Substitutions in a nanobody designed against a DtxR family repressor

The surface covered by the nanobody was a largely helical face of a DtxR family iron (metal) dependent repressor from Eubacteriales, where nonpolar side chains lay among acidic and basic ones. All structures and binding outcomes described here were computed predictions, with no experimental measurements behind them.

Target sequence: MDNNTITPSLENYLKTIYLLHKADSSVRLIDIAERMSVSKPSANRAVAELSEKGFVEHEKFGPIRLTDQGIATAQKLLAKFDTIKRFLMNVLKLSEALAVSEACVLEHTIQDVTLNQMAALI

Starting nanobody: EVQLVESGGGLVQPGGSLRLSCAASGRTVNAYTMGWFRQAPGKGRELVASISWDGISTYYPDSVEGRFTISRDNAKRMVYLQMNSLRAEDTAVYYCAALPLFGSLDGYRYWGQGTQVTVSS

Modelled complex:
Amino acid sequence: MDNNTITPSLENYLKTIYLLHKADSSVRLIDIAERMSVSKPSANRAVAELSEKGFVEHEKFGPIRLTDQGIATAQKLLAKFDTIKRFLMNVLKLSEALAVSEACVLEHTIQDVTLNQMAALI
Amino acid sequence: EVQLVESGGGLVQPGGSLRLSCAASGRTVNAYTMGWFRQAPGKGRELVASISWDGISTYYPDSVEGRFTISRDNAKRMVYLQMNSLRAEDTAVYYCAALPLFGSLDGYRYWGQGTQVTVSS
């Protein structure tokens, strides 16, 4: 089994860390907790698991950094999210709030063939 | 916490142009999708433009497509709405709003106080 497989929840943390890093050069645990609307202990556990699996690096009390694997994974997830959201809004005419909600779920499980067909219809 | 302040509203003649500005604050604001909504008297709020955190993906409903342009400047933490070819039906209070990218079913979480746009002869 793939030892680097992560849950949808951890994928959301990874995306959050990536976005925070792009918005600010320094990513702190409190920023992640605030953005994810979770407690700092919960965010810390998720970061530790992502670190164990090779997606981020987090020295004790230091900043959180993405590995090359973490960056590549986050970029793929954001691309999936954007494609699904645009399809739901532009093709299905759903509200942006619903499109965001649905895209957040579908991005973790959608097959590449389905995503490619969605992209072709935008 | 994210705070949003709109400016640039006013009275304009039909066919005219107006540029709205939204000053955003908060350490993480550059990581949010940003949107402009409007609300005419007696009507619900309507999304008129949104822009992804990096400025690359935009969305417009048919009612404003080709007339409104959203943009953002993350270095200045500003979001703009350029409104051209304005019509009487564009008269509304315009709101800047910020959308968490995930983890919220409530949609746009942070809202400004609004700025009035009136299109009248």
């Amino acid at each position: 089994m793939d030892n680097n497989t992560i849950t949808p929840s951890l994928e959301n943390y990874l995306k959050t860390i990536y976005l925070l890093h792009k918005a600010d050069s320094s990513v702190r645990l409190i920023d992640i907790a605030e953005r994810m609307s979770v407690s700092k202990p919960s965010a810390n556990r998720a970061v530790a698991e992502l670190s164990e699996k090779g997606f981020v690096e987090h020295e004790k009390f230091g900043p959180i950094r993405l590995t090359d694997q973490g960056i590549a994974t986050a970029q793929k997830l954001l691309a999936k999210f954007d494609t699904i959201k645009r399809f739901l809004m532009n093709v299905l005419k759903l509200s942006e709030a619903l499109a965001v909600s649905e895209a957040c779920v579908l991005e973790h499980t959608i097959q590449d063939v389905t995503l490619n067909q969605m992209a072709a219809l935008i | 916490e994210v705070q949003l302040v709109e400016s640039g509203g006013g009275l304009v003649q039909p066919g005219g142009s107006l540029r709205l500005s939204c000053a955003a604050s908060g350490r993480t604001v550059n990581a949010y999708t940003m949107g402009w909504f409007r609300q005419a008297p007696g009507k619900g709020r309507e999304l008129v433009a949104s822009i992804s955190w990096d400025g690359i993906s935009t969305y417009y409903p048919d009612s404003v497509e080709g007339r409104f342009t959203i943009s953002r400047d993350n270095a200045k933490r500003m979001v703009y709405l350029q409104m051209n070819s304005l019509r009487a039906e564009d008269t509304a209070v315009y709101y800047c709003a910020a959308l968490p990218l995930f983890g919220s079913l409530d949609g746009y979480r942070y809202w400004g106080q609004g700025t009035q746009v009136t299109v009248s002869s």

Residues were numbered sequentially along each chain, without an antibody numbering scheme. In the starting model, Arg27 of the binder's CDR1 formed salt bridges with target Asp24 and Asp31. Target Leu19 was surrounded by binder Ala31, Trp53, Leu101 and Phe102, while target Glu96 accepted hydrogen bonds from binder Ser50 and Tyr108. Each mutant was made from, and compared with, the best design at that point, called the template. All substitutions were in the binder.

Under S104E, the predicted affinity moved downward. Ser104, in CDR3, had no persistent contact with the target, and the glutamate mutant could not be placed with confidence, so the contacts did not explain the loss.

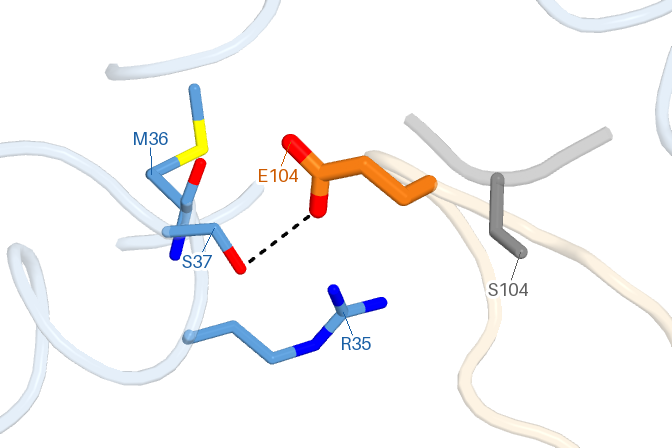
S104E with target Arg35, Met36 and Ser37, showing the old side chain in gray, the new one in orange and target residues in blue. Each close-up shows one of several predicted models, with close polar atoms joined by dashes; the text counts only contacts that most of the models share.

The modelled interface after L101M was plausibly about as stable as before. Leu101 of CDR3 had rested against target Leu19 and Phe81, whereas methionine only grazed target Arg35. Both side chains are nonpolar and similar in size, but the contacts gave no clear reason why the shift cost so little. The template was unchanged.

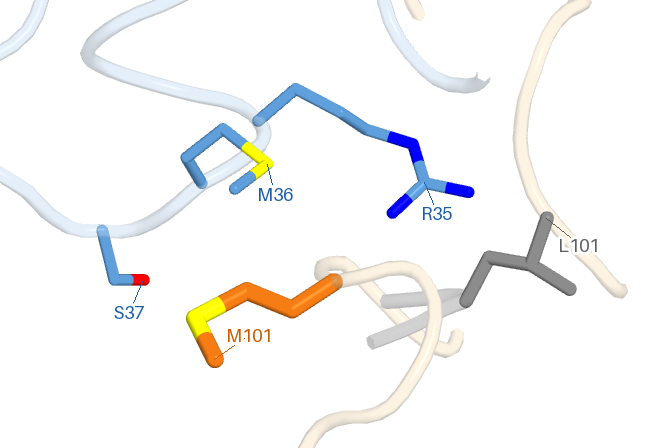
L101M with target Arg35, Met36 and Ser37, the old binder superimposed on the new pose.

Together, L101M, S104E and L105G made predicted binding much weaker. In the template's CDR3, Leu101 met target Leu19 and Phe81, Ser104 had no regular partner, and Leu105 brushed target Ser101. No reliable complex was obtained for the mutant. Glycine may have loosened the loop, but its effect could not be separated from that of pairing the other two substitutions, and the set was dropped.

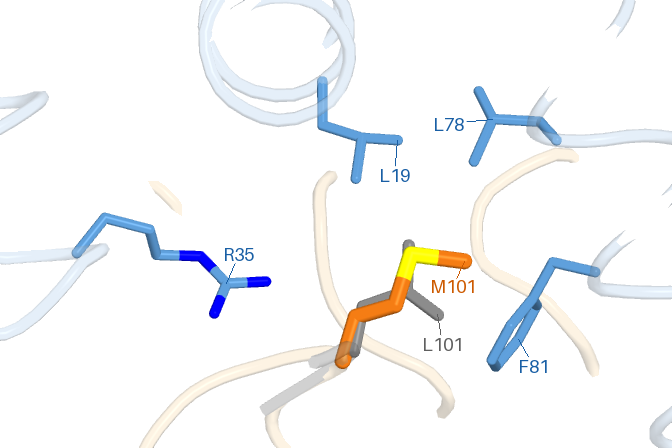
The L101M site of the triple mutant, with target Leu19, Arg35, Leu78 and Phe81.

Computationally, the binder carrying L99P bound less favorably than the template. Leu99 of CDR3 had lain against target Glu96 and Val100, and the mutant's position on the target was uncertain. Proline has a shorter reach, restricts the backbone and lacks an amide hydrogen, any of which could have disturbed the loop. Leucine was retained.

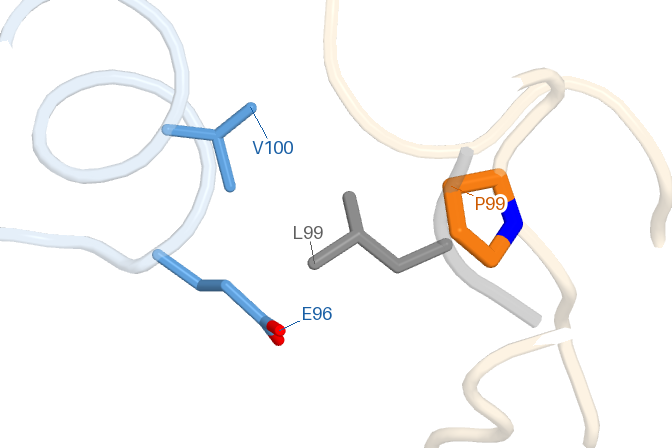
L99P with target Glu96 and Val100.

Under Y108F, the predicted affinity fell sharply. Tyr108 of CDR3 had both leaned on target Glu96 and donated a hydrogen bond to it, and the mutant yielded no dependable binding mode. Because phenylalanine keeps the ring and lacks only the hydroxyl, the result suggested that this bond to the carboxylate was an important anchor. Tyrosine stayed.

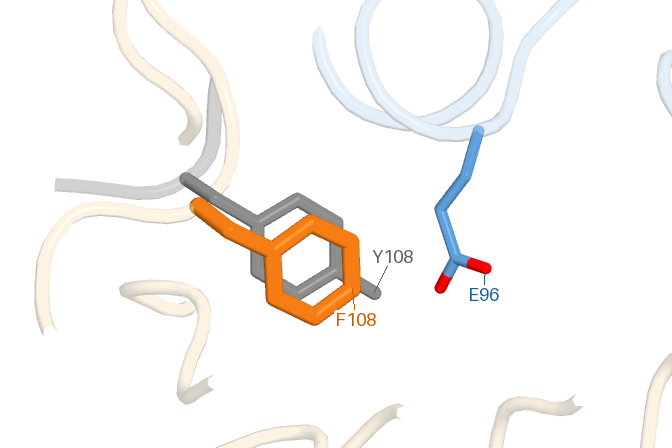
Y108F with target Glu96.

After F102Y, the computed interface was plausibly about as stable as the template's. Phe102 of CDR3 had nestled among target Lys15, Thr16, Leu19, Met36 and Cys104. Tyrosine gave up Thr16 and Leu19 but reached target Asn12 and hydrogen bonded to Lys15. Elsewhere, binder Thr28 met target Asp31, and framework Leu47 parted from target Glu96. The gains and losses appeared to balance, and the substitution was not adopted.

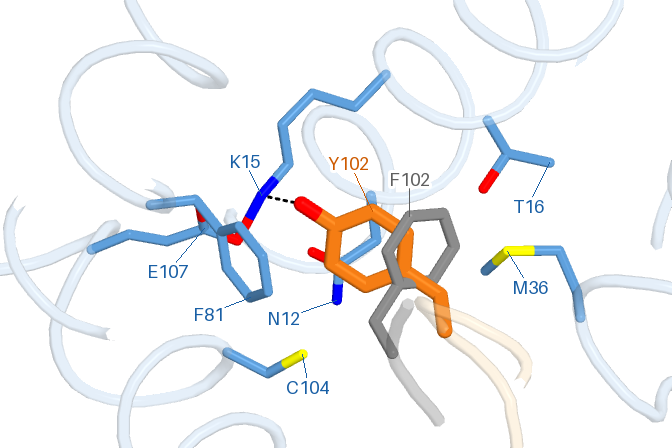
F102Y with target Asn12, Lys15, Thr16, Met36, Phe81, Cys104 and Glu107.

Y59M made predicted binding weaker. Tyr59, in CDR2, had covered target Met89 and Asn90, while the methionine mutant could not be positioned reliably. A flexible chain may have been a poor replacement for a flat, rigid ring on this helical surface. The template kept its tyrosine.

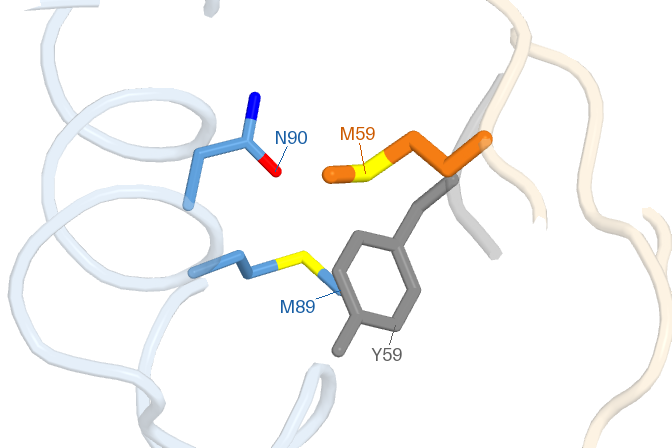
Y59M with target Met89 and Asn90.

Computationally, the binder carrying P100A, L101M and S104E bound more favorably than the template. In CDR3, Pro100 had skimmed target Arg35 and Val100, whereas alanine made no lasting contact. Met101 kept leucine's contact with target Phe81 but not with Leu19, and position 104 still had no steady partner. Binder Thr28 gained target Asp31, while binder Tyr32 and Phe102 lost close contact with target Arg35 and Thr16, respectively. These contacts did not readily explain the improvement. Removing proline may have let the loop accommodate the other changes, although P100A was never tested alone. This mutant became the template.

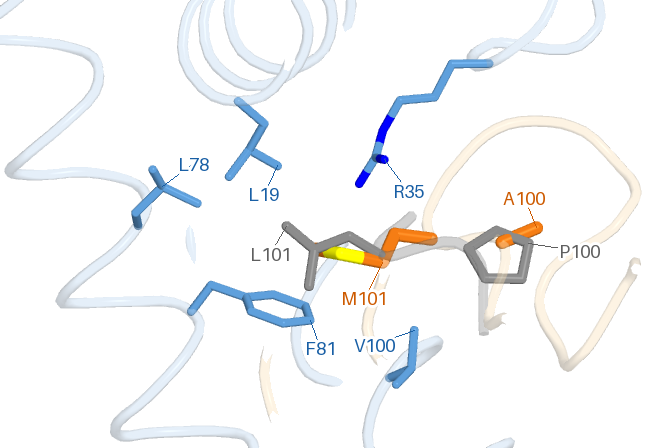
L101M and P100A with target Leu19, Arg35, Leu78, Phe81 and Val100.

Under R27N, Y32M and Y108G, the expected affinity dropped steeply. In CDR1, Arg27 had paired with target Asp24 and Asp31 and hydrogen bonded to the backbone of target Ser26, despite lying against the like charge of target Arg28. Binder Tyr32 had lightly touched target Arg35, and Tyr108 in CDR3 had held target Glu96. The mutant gave no trustworthy complex and was discarded. Asparagine cannot form salt bridges, and glycine removes both ring and hydroxyl, so several losses may have contributed.

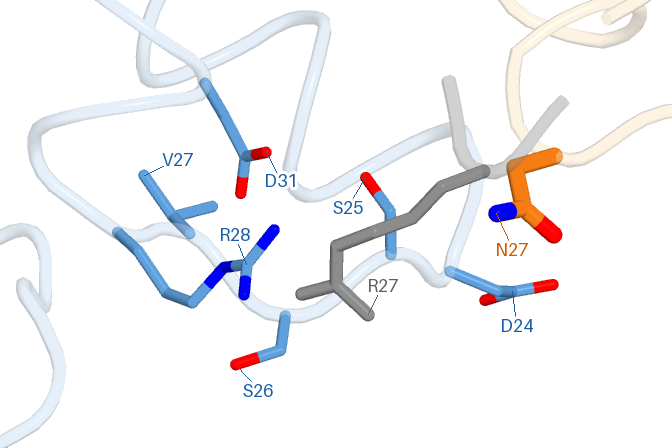
The R27N site with target Asp24, Ser25, Ser26, Val27, Arg28 and Asp31.

The modelled interface after S50T was plausibly less stable. Ser50 of CDR2 had hydrogen bonded to target Glu96, whereas threonine merely pressed against it. Its extra methyl group may have turned the hydroxyl away from the carboxylate, since a donor helps only when suitably oriented. Serine remained in the template.

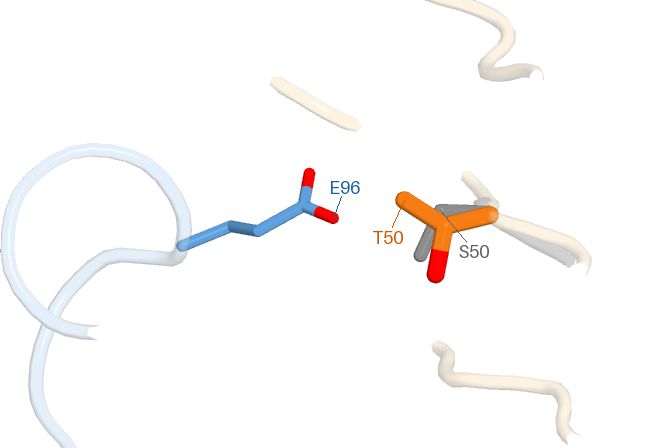
S50T with target Glu96.

L99K made predicted binding far weaker. In this template, Leu99 of CDR3 made only glancing contact with target Lys85, Glu96 and Val100, and the lysine mutant had no well-defined placement. A positive charge near target Lys85, perhaps partly shielded from water, may have been costly in this version of the loop. The mutant was set aside.

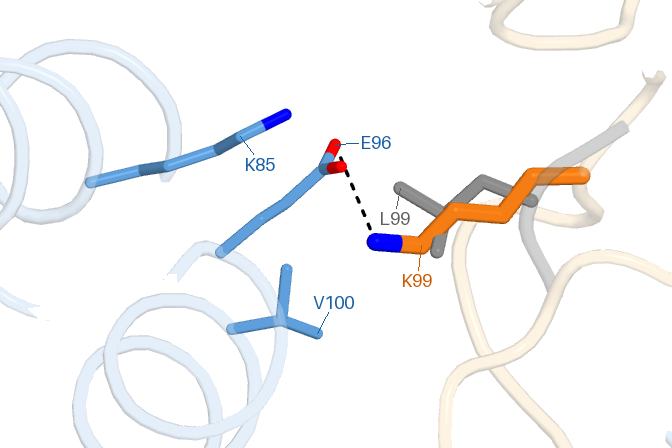
L99K with target Lys85, Glu96 and Val100.

In the calculations, the binder carrying L99K, M101D and E104P bound more favorably than the template. In place of leucine's light contacts, Lys99 formed a salt bridge with target Glu96, though it lay close to target Lys85. Asp101 exchanged methionine's contact with target Phe81 for marginal ones with target Thr16 and Arg35. Pro104 settled against target Met36, where glutamate had found no partner, and binder Phe102 lost Met36. Binder Ala31 and Ala100 gained target Leu20 and Arg35, respectively, and binder Glu1 approached the like charge of target Glu34. Since L99K alone had fared so poorly, the other two CDR3 changes evidently compensated, perhaps by balancing its charge and stiffening the loop. All three entered the template.

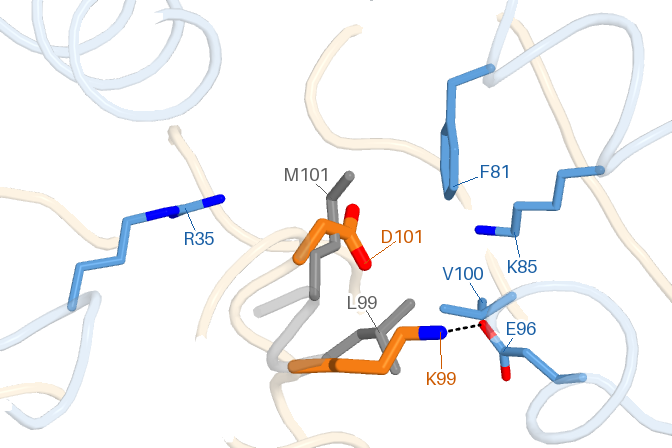
L99K and M101D with target Arg35, Phe81, Lys85, Glu96 and Val100.

Under the reversion K99L, the predicted affinity moved upward. Leucine rested against target Glu96, giving up the salt bridge but also removing the positive charge beside target Lys85. Binder Asp101 now formed a salt bridge with Lys85 and contacted target Phe81, and binder Phe102 regained target Thr16. Leucine was thus preferred to lysine in both backgrounds, implying that the preceding mutant had improved in spite of its lysine. The reversion was carried forward.

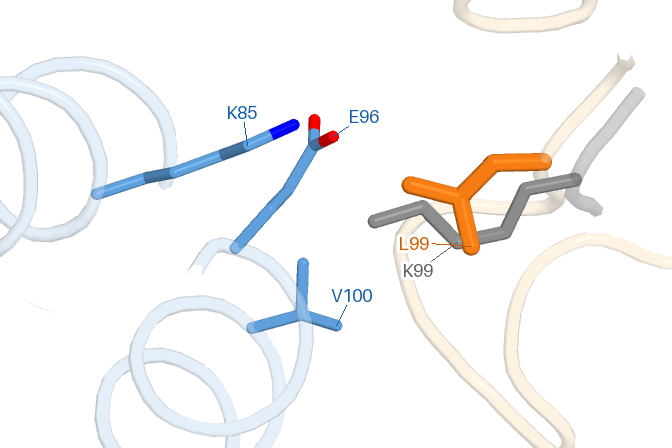
K99L with target Lys85, Glu96 and Val100.

The computed interface after I56G, A100L and L105G was plausibly less stable. Position 56 in CDR2 had no steady contact before or after, and Leu100 in CDR3 met target Arg35 as alanine had. Binder Leu105 had lain against target Ser101, whereas glycine only brushed target Ser37. Binder Pro104 lost its contact with Ser37, and binder Arg109 its hydrogen bond to the backbone of target Glu34, although binder Glu1 also moved away from that acidic residue. The pattern suggested a less well seated CDR3, without singling out one substitution. None was kept.

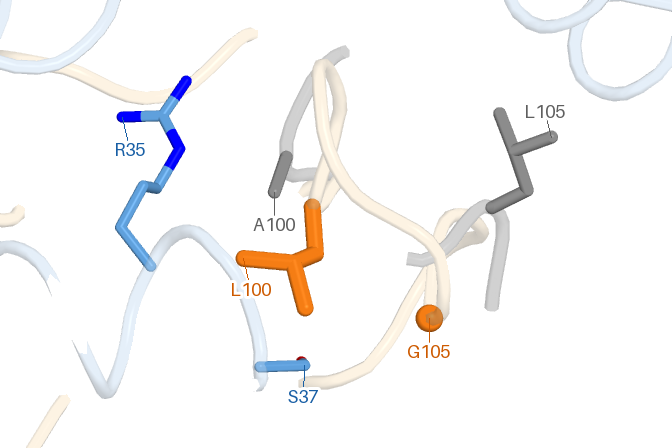
L105G and A100L with target Arg35 and Ser37, the old binder superimposed on the new pose.

S50N made predicted binding stronger. Like serine, asparagine at this CDR2 position hydrogen bonded to target Glu96. Binder Asp101 additionally fitted against target Lys85, and binder Glu1 no longer lay near target Glu34. The longer amide side chain may have reached the carboxylate with better geometry. The substitution was retained.

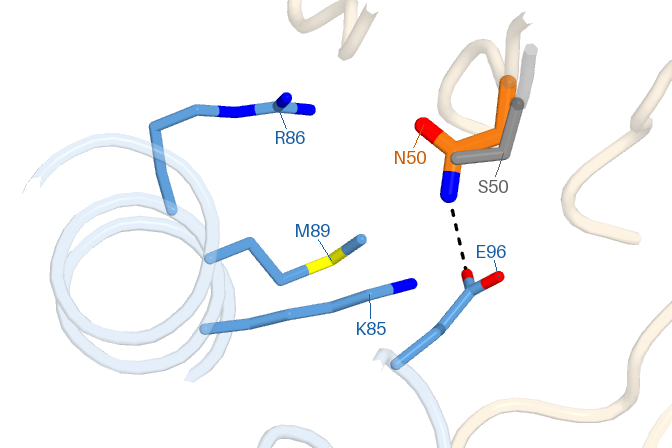
S50N with target Lys85, Arg86, Met89 and Glu96.

This mutant was the best design overall. It differed from the start by S50N, P100A, L101D and S104P, had a confidently modelled interface, and was predicted to bind far more favorably than the starting nanobody.

Final nanobody: EVQLVESGGGLVQPGGSLRLSCAASGRTVNAYTMGWFRQAPGKGRELVANISWDGISTYYPDSVEGRFTISRDNAKRMVYLQMNSLRAEDTAVYYCAALADFGPLDGYRYWGQGTQVTVSS

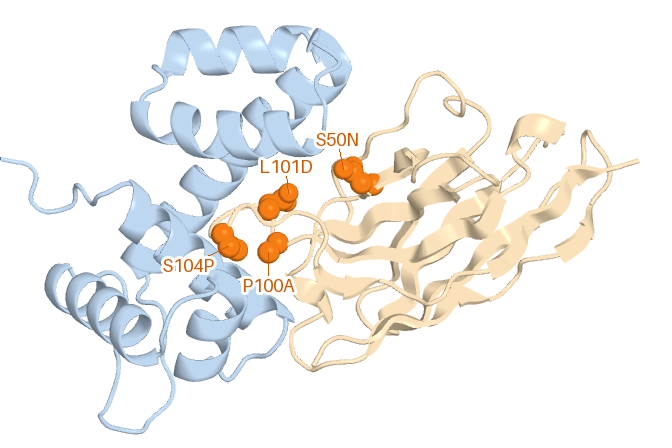
The whole final complex, with the target in pale blue, the binder in pale orange and side chains that differ from the start as orange spheres.

Taken together, the predictions favored neutral hydrogen bond donors around target Glu96: tyrosine at binder position 108 and asparagine, ahead of serine, at 50, with leucine alongside at 99. They also favored an aromatic ring at 59 over target Met89, and accepted phenylalanine or tyrosine at 102 beside target Lys15. The preferred CDR3 combined Ala100 against target Arg35, Asp101 paired with target Lys85, Pro104 against target Met36 and Ser37, and Leu105 against target Ser101, although their separate contributions were not isolated. Binder Arg27 kept its salt bridges with target Asp24 and Asp31, and binder Trp53 stayed against target Leu19 and Lys22, but neither was tested individually. The predictions argued against removing the hydroxyl at 108 and against threonine at 50, methionine at 59, and proline or lysine at 99. Glutamate introduced alone at 104 was also disfavored, as were both combinations that placed glycine at 105.